The target is a helix-turn-helix transcriptional regulator from Enterobacter, possibly a single domain of it: MSLVVLTKNNFLRLALHSIYDELDLKENTCVIDTESFSALIDILYEIYTRDLVSFRRVLLLGGDDIGSKILFPLNVISLDSPLTVLKNQMYTGYSLKTVLERIHECRRLVALTDGERLFAQYYSSRNSIKNIARRIGLSEKTVYHQTASAAAKLNLRSGKEFLLFLDREFSNNPGR

The starting design is a 68-residue minibinder: MERKRQEEEVFEALREDPHEAVRRMRRAAGGWFAELSDEEILERMLRVAAEPGFLQEDLDEIEERFGR

Predicted complex (target, then binder):
Amino acid sequence: MSLVVLTKNNFLRLALHSIYDELDLKENTCVIDTESFSALIDILYEIYTRDLVSFRRVLLLGGDDIGSKILFPLNVISLDSPLTVLKNQMYTGYSLKTVLERIHECRRLVALTDGERLFAQYYSSRNSIKNIARRIGLSEKTVYHQTASAAAKLNLRSGKEFLLFLDREFSNNPGR
Amino acid sequence: MERKRQEEEVFEALREDPHEAVRRMRRAAGGWFAELSDEEILERMLRVAAEPGFLQEDLDEIEERFGR
Repeated sequence: MSLVVLTKNNFLRLALHSIYDELDLKENTCVIDTESFSALIDILYEIYTRDLVSFRRVLLLGGDDIGSKILFPLNVISLDSPLTVLKNQMYTGYSLKTVLERIHECRRLVALTDGERLFAQYYSSRNSIKNIARRIGLSEKTVYHQTASAAAKLNLRSGKEFLLFLDREFSNNPGR
Repeated sequence: MERKRQEEEVFEALREDPHEAVRRMRRAAGGWFAELSDEEILERMLRVAAEPGFLQEDLDEIEERFGR
């Protein structure tokens, strides 16, 4: 069985290969370290450039990064867990299709209201909060409350994390 | 089959300072190795290194420096 690890942490890659036999893999498995990627589009890029279509199981590793949180309800396995917990969670993996669909849902902001998506469109076009508030016809305070509401819908910690997600995902790495 | 460029960072770290390389391995995979000694972690790292055709001389030097 083949194990491919998408990570920028070469020590983590080696660690996974060093425990390969303990994992008892039944299928070709792709492990994605969400902490290695600042934007979900970068994960898509790795999947397509590596031609991983034959991989039937995808596992997500992470912690408290934006990727780990926004991909909810997909289970992200904590690196702090004991090996026995990792082995038990190996059976909770996802098809590649499921992971790709979730990433596309996140990037389309399907969980947000129309107003929140309009904000995201303006912010991704490098508008200041002040300019966005003026264009939408709301106070800056109300717009900041809107960012906090959007963050909660995306399982993010704060409006600041939501803005960081938009900046990373849409400013320099358009999915189109 | 040639060794991946990505593995070169880890193996250079092993040559330079095996104890620090083991600490970086433990940090990267924290909970997975909680019950392993540093020597056991080194053994796993070297086992993976030996598979892609690393010279035995290099592996022996790393082990010697770790055990000093």

The site centres on the target's helical stretch from Asn10 to Glu22, alongside a hydrophobic patch that includes Leu61, Leu79, Leu83 and Leu86. The binder faces it with three helices and the loop after helix 2. All structures and outcomes here come from a model, and none from an experiment. Each mutant carries one swap and is compared with the template, meaning the best design so far.

## Met25→Trp

What does Met25→Trp do in the binder's helix 2?

Result: It is predicted to weaken binding. Methionine lies against target Phe11, Leu14 and Ala15, and tryptophan keeps these while reaching Ser18. However, binder Trp32 loses target Ala15 and Ile19, though it gains a hydrogen bond to the Ser81 backbone. The rigid ring may be shifting its neighbours.

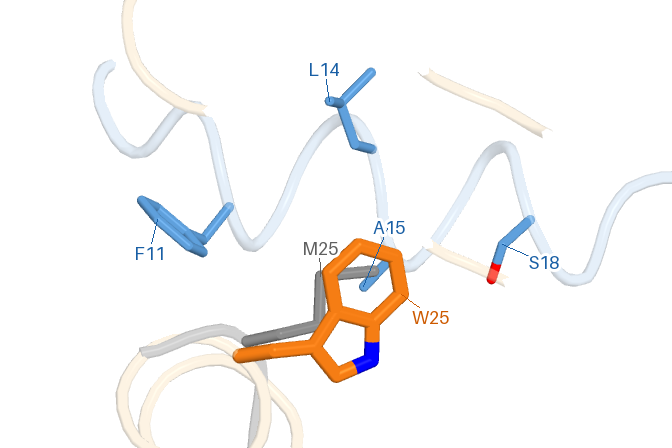
Met25→Trp beside target Phe11, Leu14, Ala15 and Ser18, with the old side chain gray, the new one orange and the target's residues blue. Only one of the repeated predictions is pictured each time, with dashes for its possible hydrogen bonds; a bond that most other predictions lack is treated as absent in the text.

## Val10→Ile

How does Val10→Ile, one extra carbon in helix 1, fare?

Result: The mutant is inferior by the score. Isoleucine retains valine's contacts with target Asn10 and Phe11 and adds Leu14. That looks like a gain, so the contacts don't explain the outcome.

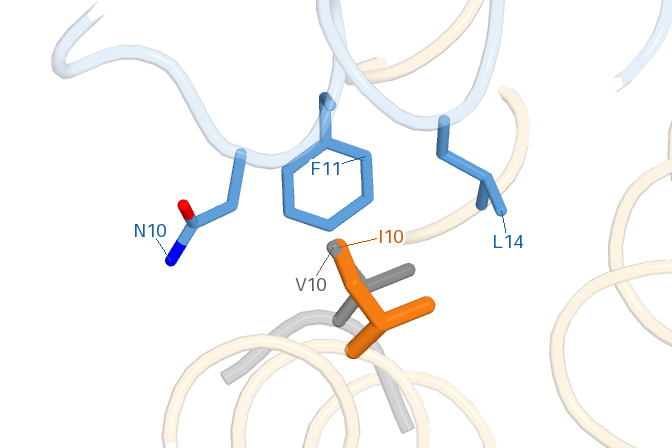
Val10→Ile with target Asn10, Phe11 and Leu14.

## Ala28→Leu

What follows from Ala28→Leu in helix 2?

Result: This swap is predicted to be severely deleterious. Alanine nestles against target Phe11 and Leu12, whereas with leucine the model cannot place the binder reliably. The likely reason is that this spot has room for little more than a methyl group.

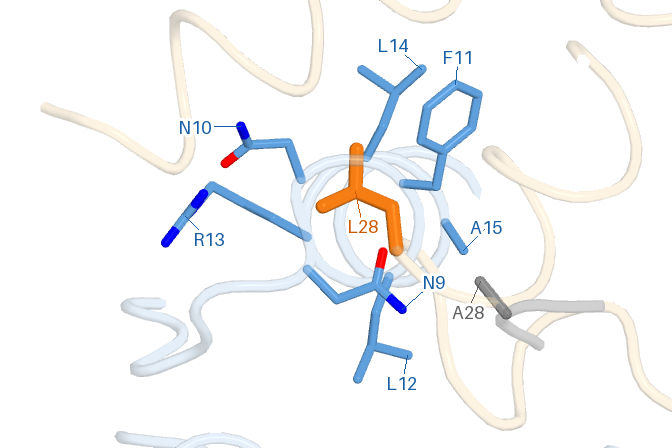
Ala28→Leu laid onto the template's pose, near target Phe11, Leu12 and Ala15.

## Arg24→Tyr

How does helix 2 respond to Arg24→Tyr?

Result: The mutant underperforms by a wide margin in silico. Arginine rests against target Phe11, and with tyrosine the docking becomes uncertain. A flexible chain may drape along that ring in a way a stiff aromatic cannot, although the lost charge could also matter.

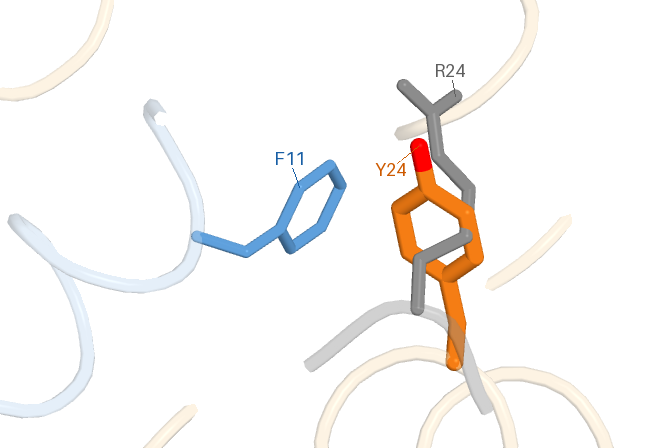
Arg24→Tyr next to target Phe11.

## Phe11→Val

What about Phe11→Val, in the binder's own helix 1?

Result: The change is predicted to be neutral. Neither side chain keeps steady contact with the target, so shrinking this one apparently costs the interface nothing.

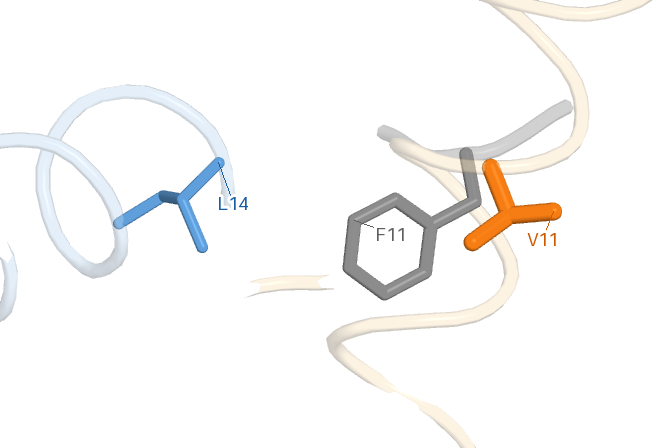
Binder Phe11→Val with target Leu14.

## Met25→Asn

What happens with Met25→Asn, a short, polar replacement?

Result: It is predicted to weaken binding greatly. Asparagine touches target Phe11 but gives up Leu14 and Ala15. Binder Trp32 also moves, trading target Leu12, Ala15 and Leu16 for Leu23, Lys87 and Met90. Asparagine may be too short to fill methionine's place and keep the neighbouring loop seated.

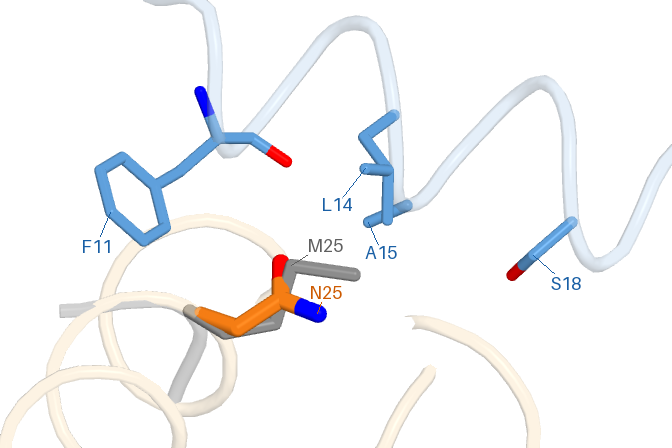
Met25→Asn with target Phe11, Leu14, Ala15 and Ser18.

## Trp32→Phe

What does Trp32→Phe do in the loop after helix 2?

Result: The mutant outperforms the template in silico and replaces it. Tryptophan spreads across target Leu12, Ala15, Leu16, Ile19, Leu61, Leu79, Leu83 and Leu86. Phenylalanine lets go of the first two and Ile19, keeps the rest, and settles against Ser81 with a backbone-to-backbone hydrogen bond.

The smaller ring probably suits this leucine-lined pocket while letting the loop pair with the target's backbone. Elsewhere, binder Arg44 gains a hydrogen bond to the target's Ser18 side chain, while binder Met45 and Val48 lose target Leu14 and Ser18, respectively.

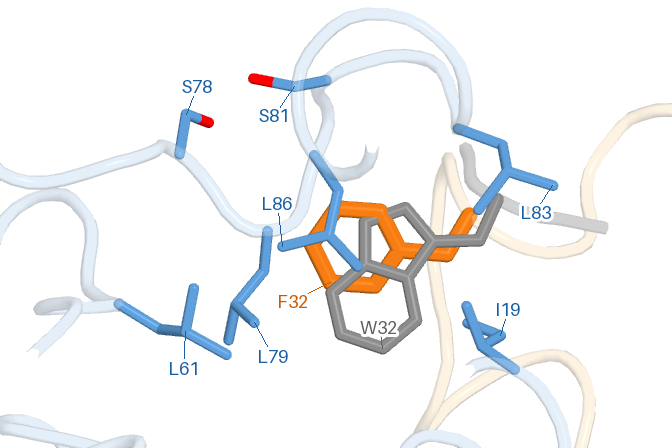
Trp32→Phe among target Ile19, Leu61, Leu79, Ser81, Leu83 and Leu86.

## Met25→Phe

With Phe32 in the template, how does Met25→Phe fare?

Result: This one is predicted to be deleterious. The ring keeps target Leu14 and Ala15 but loses Phe11. Binder Met45 and Val48 recover their lost contacts, while Arg44 drops its new hydrogen bond. As with tryptophan, a rigid ring seems a poorer fit here than a slender chain.

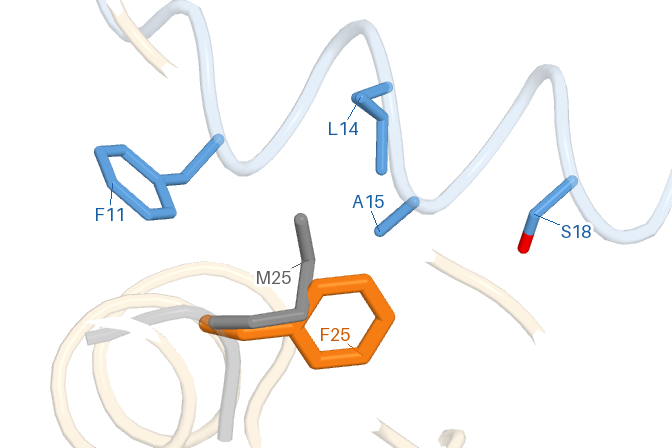
Met25→Phe with target Phe11, Leu14, Ala15 and Ser18.

## Arg44→Tyr

What is the effect of Arg44→Tyr in helix 3?

Result: The swap is predicted to weaken binding. Arginine hydrogen-bonds to target Ser18 and forms a salt bridge with Glu22. Tyrosine lies against Ser18, Ile19 and Glu22 and hydrogen-bonds to Glu22, but has no positive charge to offer it. Binder Phe32 also loses target Leu83. These losses seem to outweigh the contacts gained along helix 3.

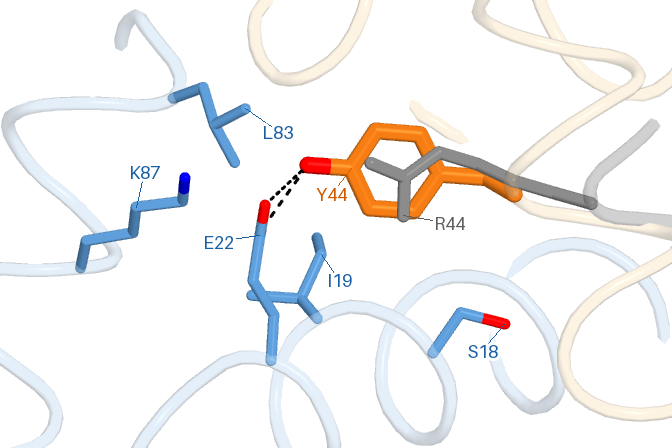
Arg44→Tyr near target Ser18, Ile19 and Glu22.

## Pro52→Phe

How does Pro52→Phe in helix 3 compare?

Result: The mutant is superior by the score and becomes the template. Neither residue steadily touches the target, so the effect is presumably indirect. Binder Phe11 now meets target Leu14, and binder Arg47 and Val48 engage target Ser18, the arginine by a hydrogen bond to its backbone.

Meanwhile, binder Glu9 loses its packing against target Asn10, Met45 slips off target Phe11, and Arg44 loses its bond to the Ser18 side chain. Removing proline's backbone constraint may let the helices resettle, but the contacts don't establish a cause.

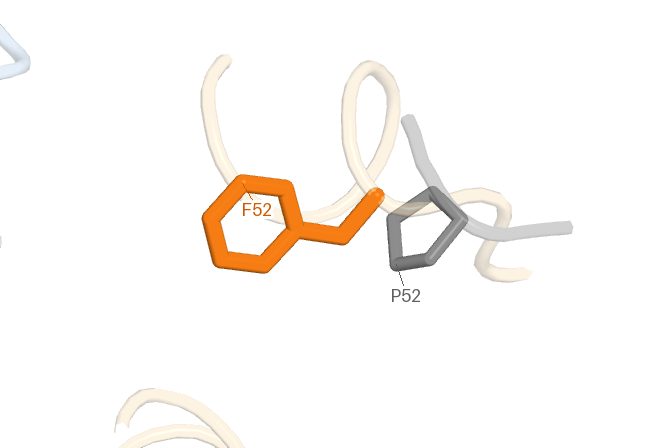
Pro52→Phe, with no target residue close enough to be drawn.

## Met45→Arg

On the template carrying Phe32 and Phe52, what does Met45→Arg do in helix 3?

Result: It is far inferior by the score. Methionine only grazes target Phe11 and Leu14, yet with arginine the model finds no trustworthy arrangement of the complex. A charge may be hard to accommodate beside these hydrophobic residues, or methionine may support the binder's own fold.

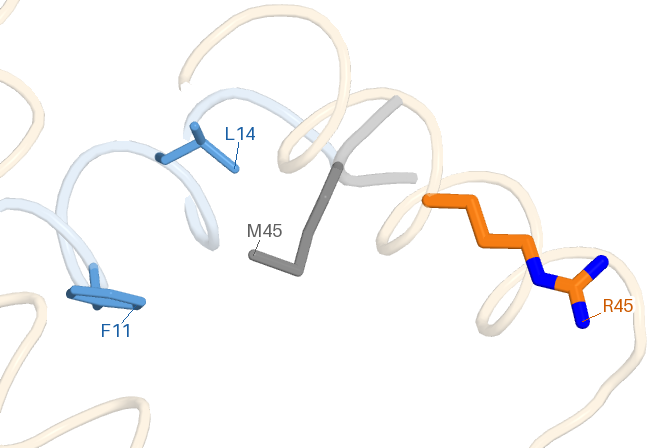
Met45→Arg laid onto the template's pose, beside target Phe11 and Leu14.

## Phe32→Val

What comes of Phe32→Val in the loop?

Result: The mutant underperforms in silico. Phenylalanine reaches target Leu16, Leu61, Ile77, Leu79, Ser81, Leu83 and Leu86, while valine touches only Ile19, and the backbone bond to Ser81 disappears. Valine is hydrophobic but apparently too short for this pocket, making phenylalanine the best size of those tried.

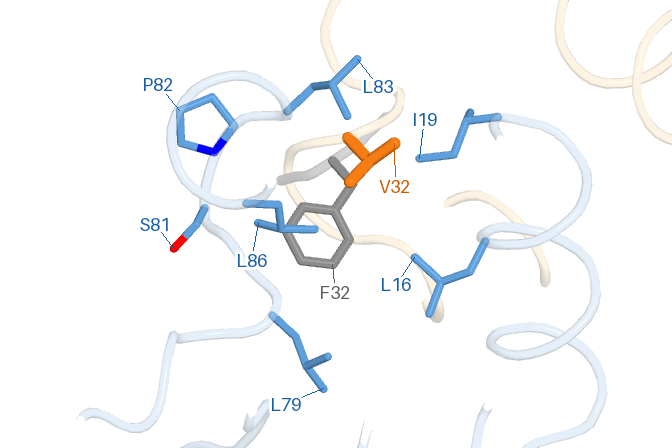
Phe32→Val with target Leu16, Ile19, Leu79, Ser81, Leu83 and Leu86.

## Leu55→Glu

What happens when Leu55→Glu puts a charge in the loop after helix 3?

Result: The score is essentially unchanged. Neither leucine nor glutamate makes lasting contact with the target, which probably explains why such different chemistry is tolerated.

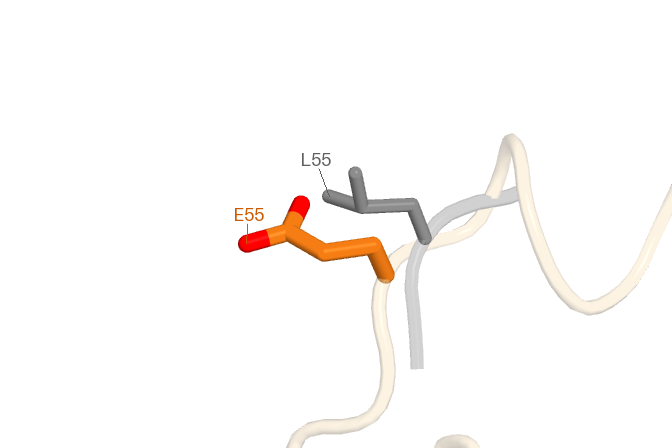
Leu55→Glu, with no target residue near enough to be shown.

## Arg3→Leu

And Arg3→Leu, near the start of helix 1?

Result: A neutral effect is predicted. The position has no consistent target partner before or after the swap, so its charge appears dispensable.

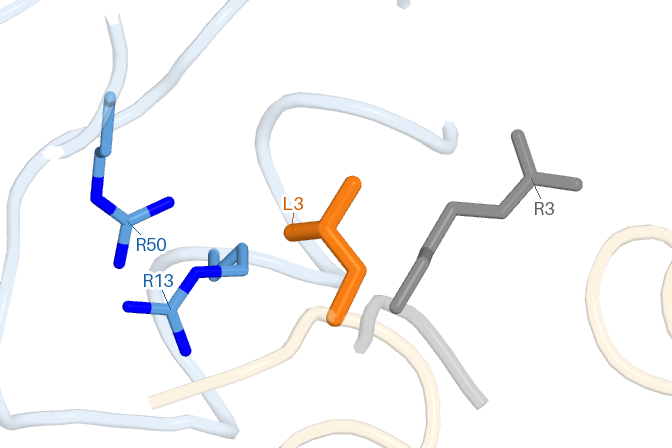
Arg3→Leu with target Arg13 and Arg50.

## Met25→Gln

How does Met25→Gln fare in helix 2?

Result: It ties roughly with the template in silico and is not carried forward. Glutamine loses target Leu14 and Ala15 but stays against Phe11 and hydrogen-bonds to its backbone. Binder Phe32 trades target Leu61 and Ser81, backbone bond included, for Ile19 and Met90, and binder Glu35 reaches target Leu83.

Glutamine is close to methionine in length and flexibility, and its hydrogen bond may offset the lost packing. Asparagine, tested on an earlier template, is a carbon shorter and makes no such bond.

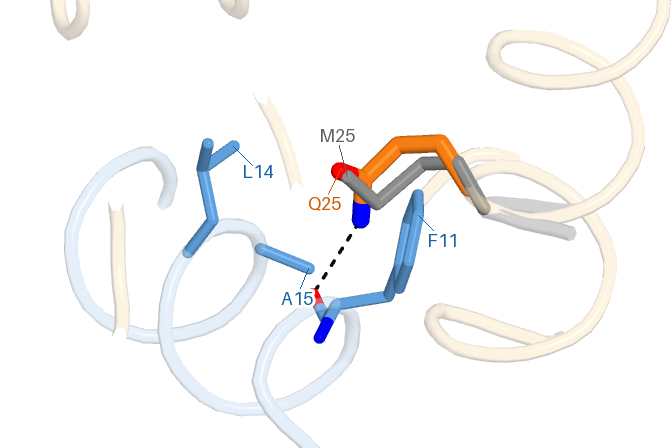
Met25→Gln with target Phe11, Leu14 and Ala15.

## Gln6→Tyr

What does Gln6→Tyr bring to helix 1?

Result: The swap is predicted to leave binding about the same. Tyrosine keeps glutamine's contact with target Asn10 and adds Arg13. Binder Glu2 forms a salt bridge with target Arg50, and binder Glu9 packs against Asn10 again. These additions may be too exposed to count for much, and the template stays.

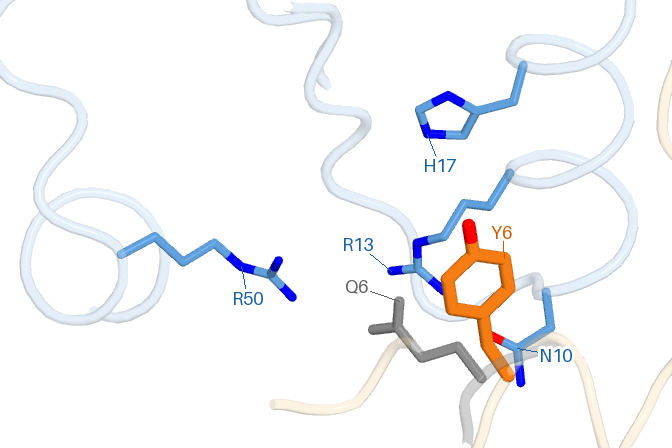
Gln6→Tyr with target Asn10, Arg13, His17 and Arg50.

## What this target wants

The best design carries Trp32→Phe and Pro52→Phe, is far superior to the start by the score, and has a confidently predicted interface: MERKRQEEEVFEALREDPHEAVRRMRRAAGGFFAELSDEEILERMLRVAAEFGFLQEDLDEIEERFGR

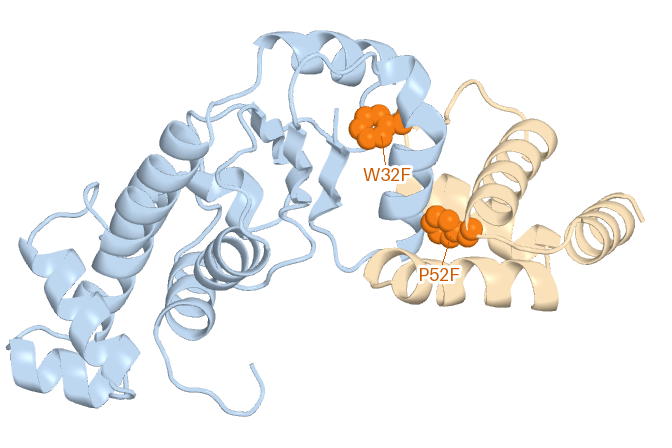
The whole final complex, with the target pale blue, the binder pale orange and the side chains that differ from the start as orange spheres.

The predictions favor a medium-sized aromatic at binder position 32, filling the pocket around target Leu16, Leu61, Leu79, Leu83 and Leu86. Beside that ring, the backbones of binder Gly31 and Phe32 hydrogen-bond to those of target Leu79 and Ser81.

Around target Phe11, they favor a close, uncrowded fit: valine at binder position 10, arginine at 24, tiny alanine at 28, and a long, unbranched chain at 25, either methionine or glutamine. In helix 3, they favor methionine at 45 and a positive charge at 44 for target Glu22. Phenylalanine at 52 is preferred to proline, apparently indirectly. Binder Glu9, Phe33, Arg47 and Val48 also meet the target, but no swap tests them.

The changes the model disfavors are extra bulk at binder positions 10 and 28, rings at 24, 25 and 44, short side chains at 25 and 32, and arginine at 45. Positions 3, 6, 11 and 55 each tolerate the swap tried, and added contacts alone are no guarantee of stronger predicted binding.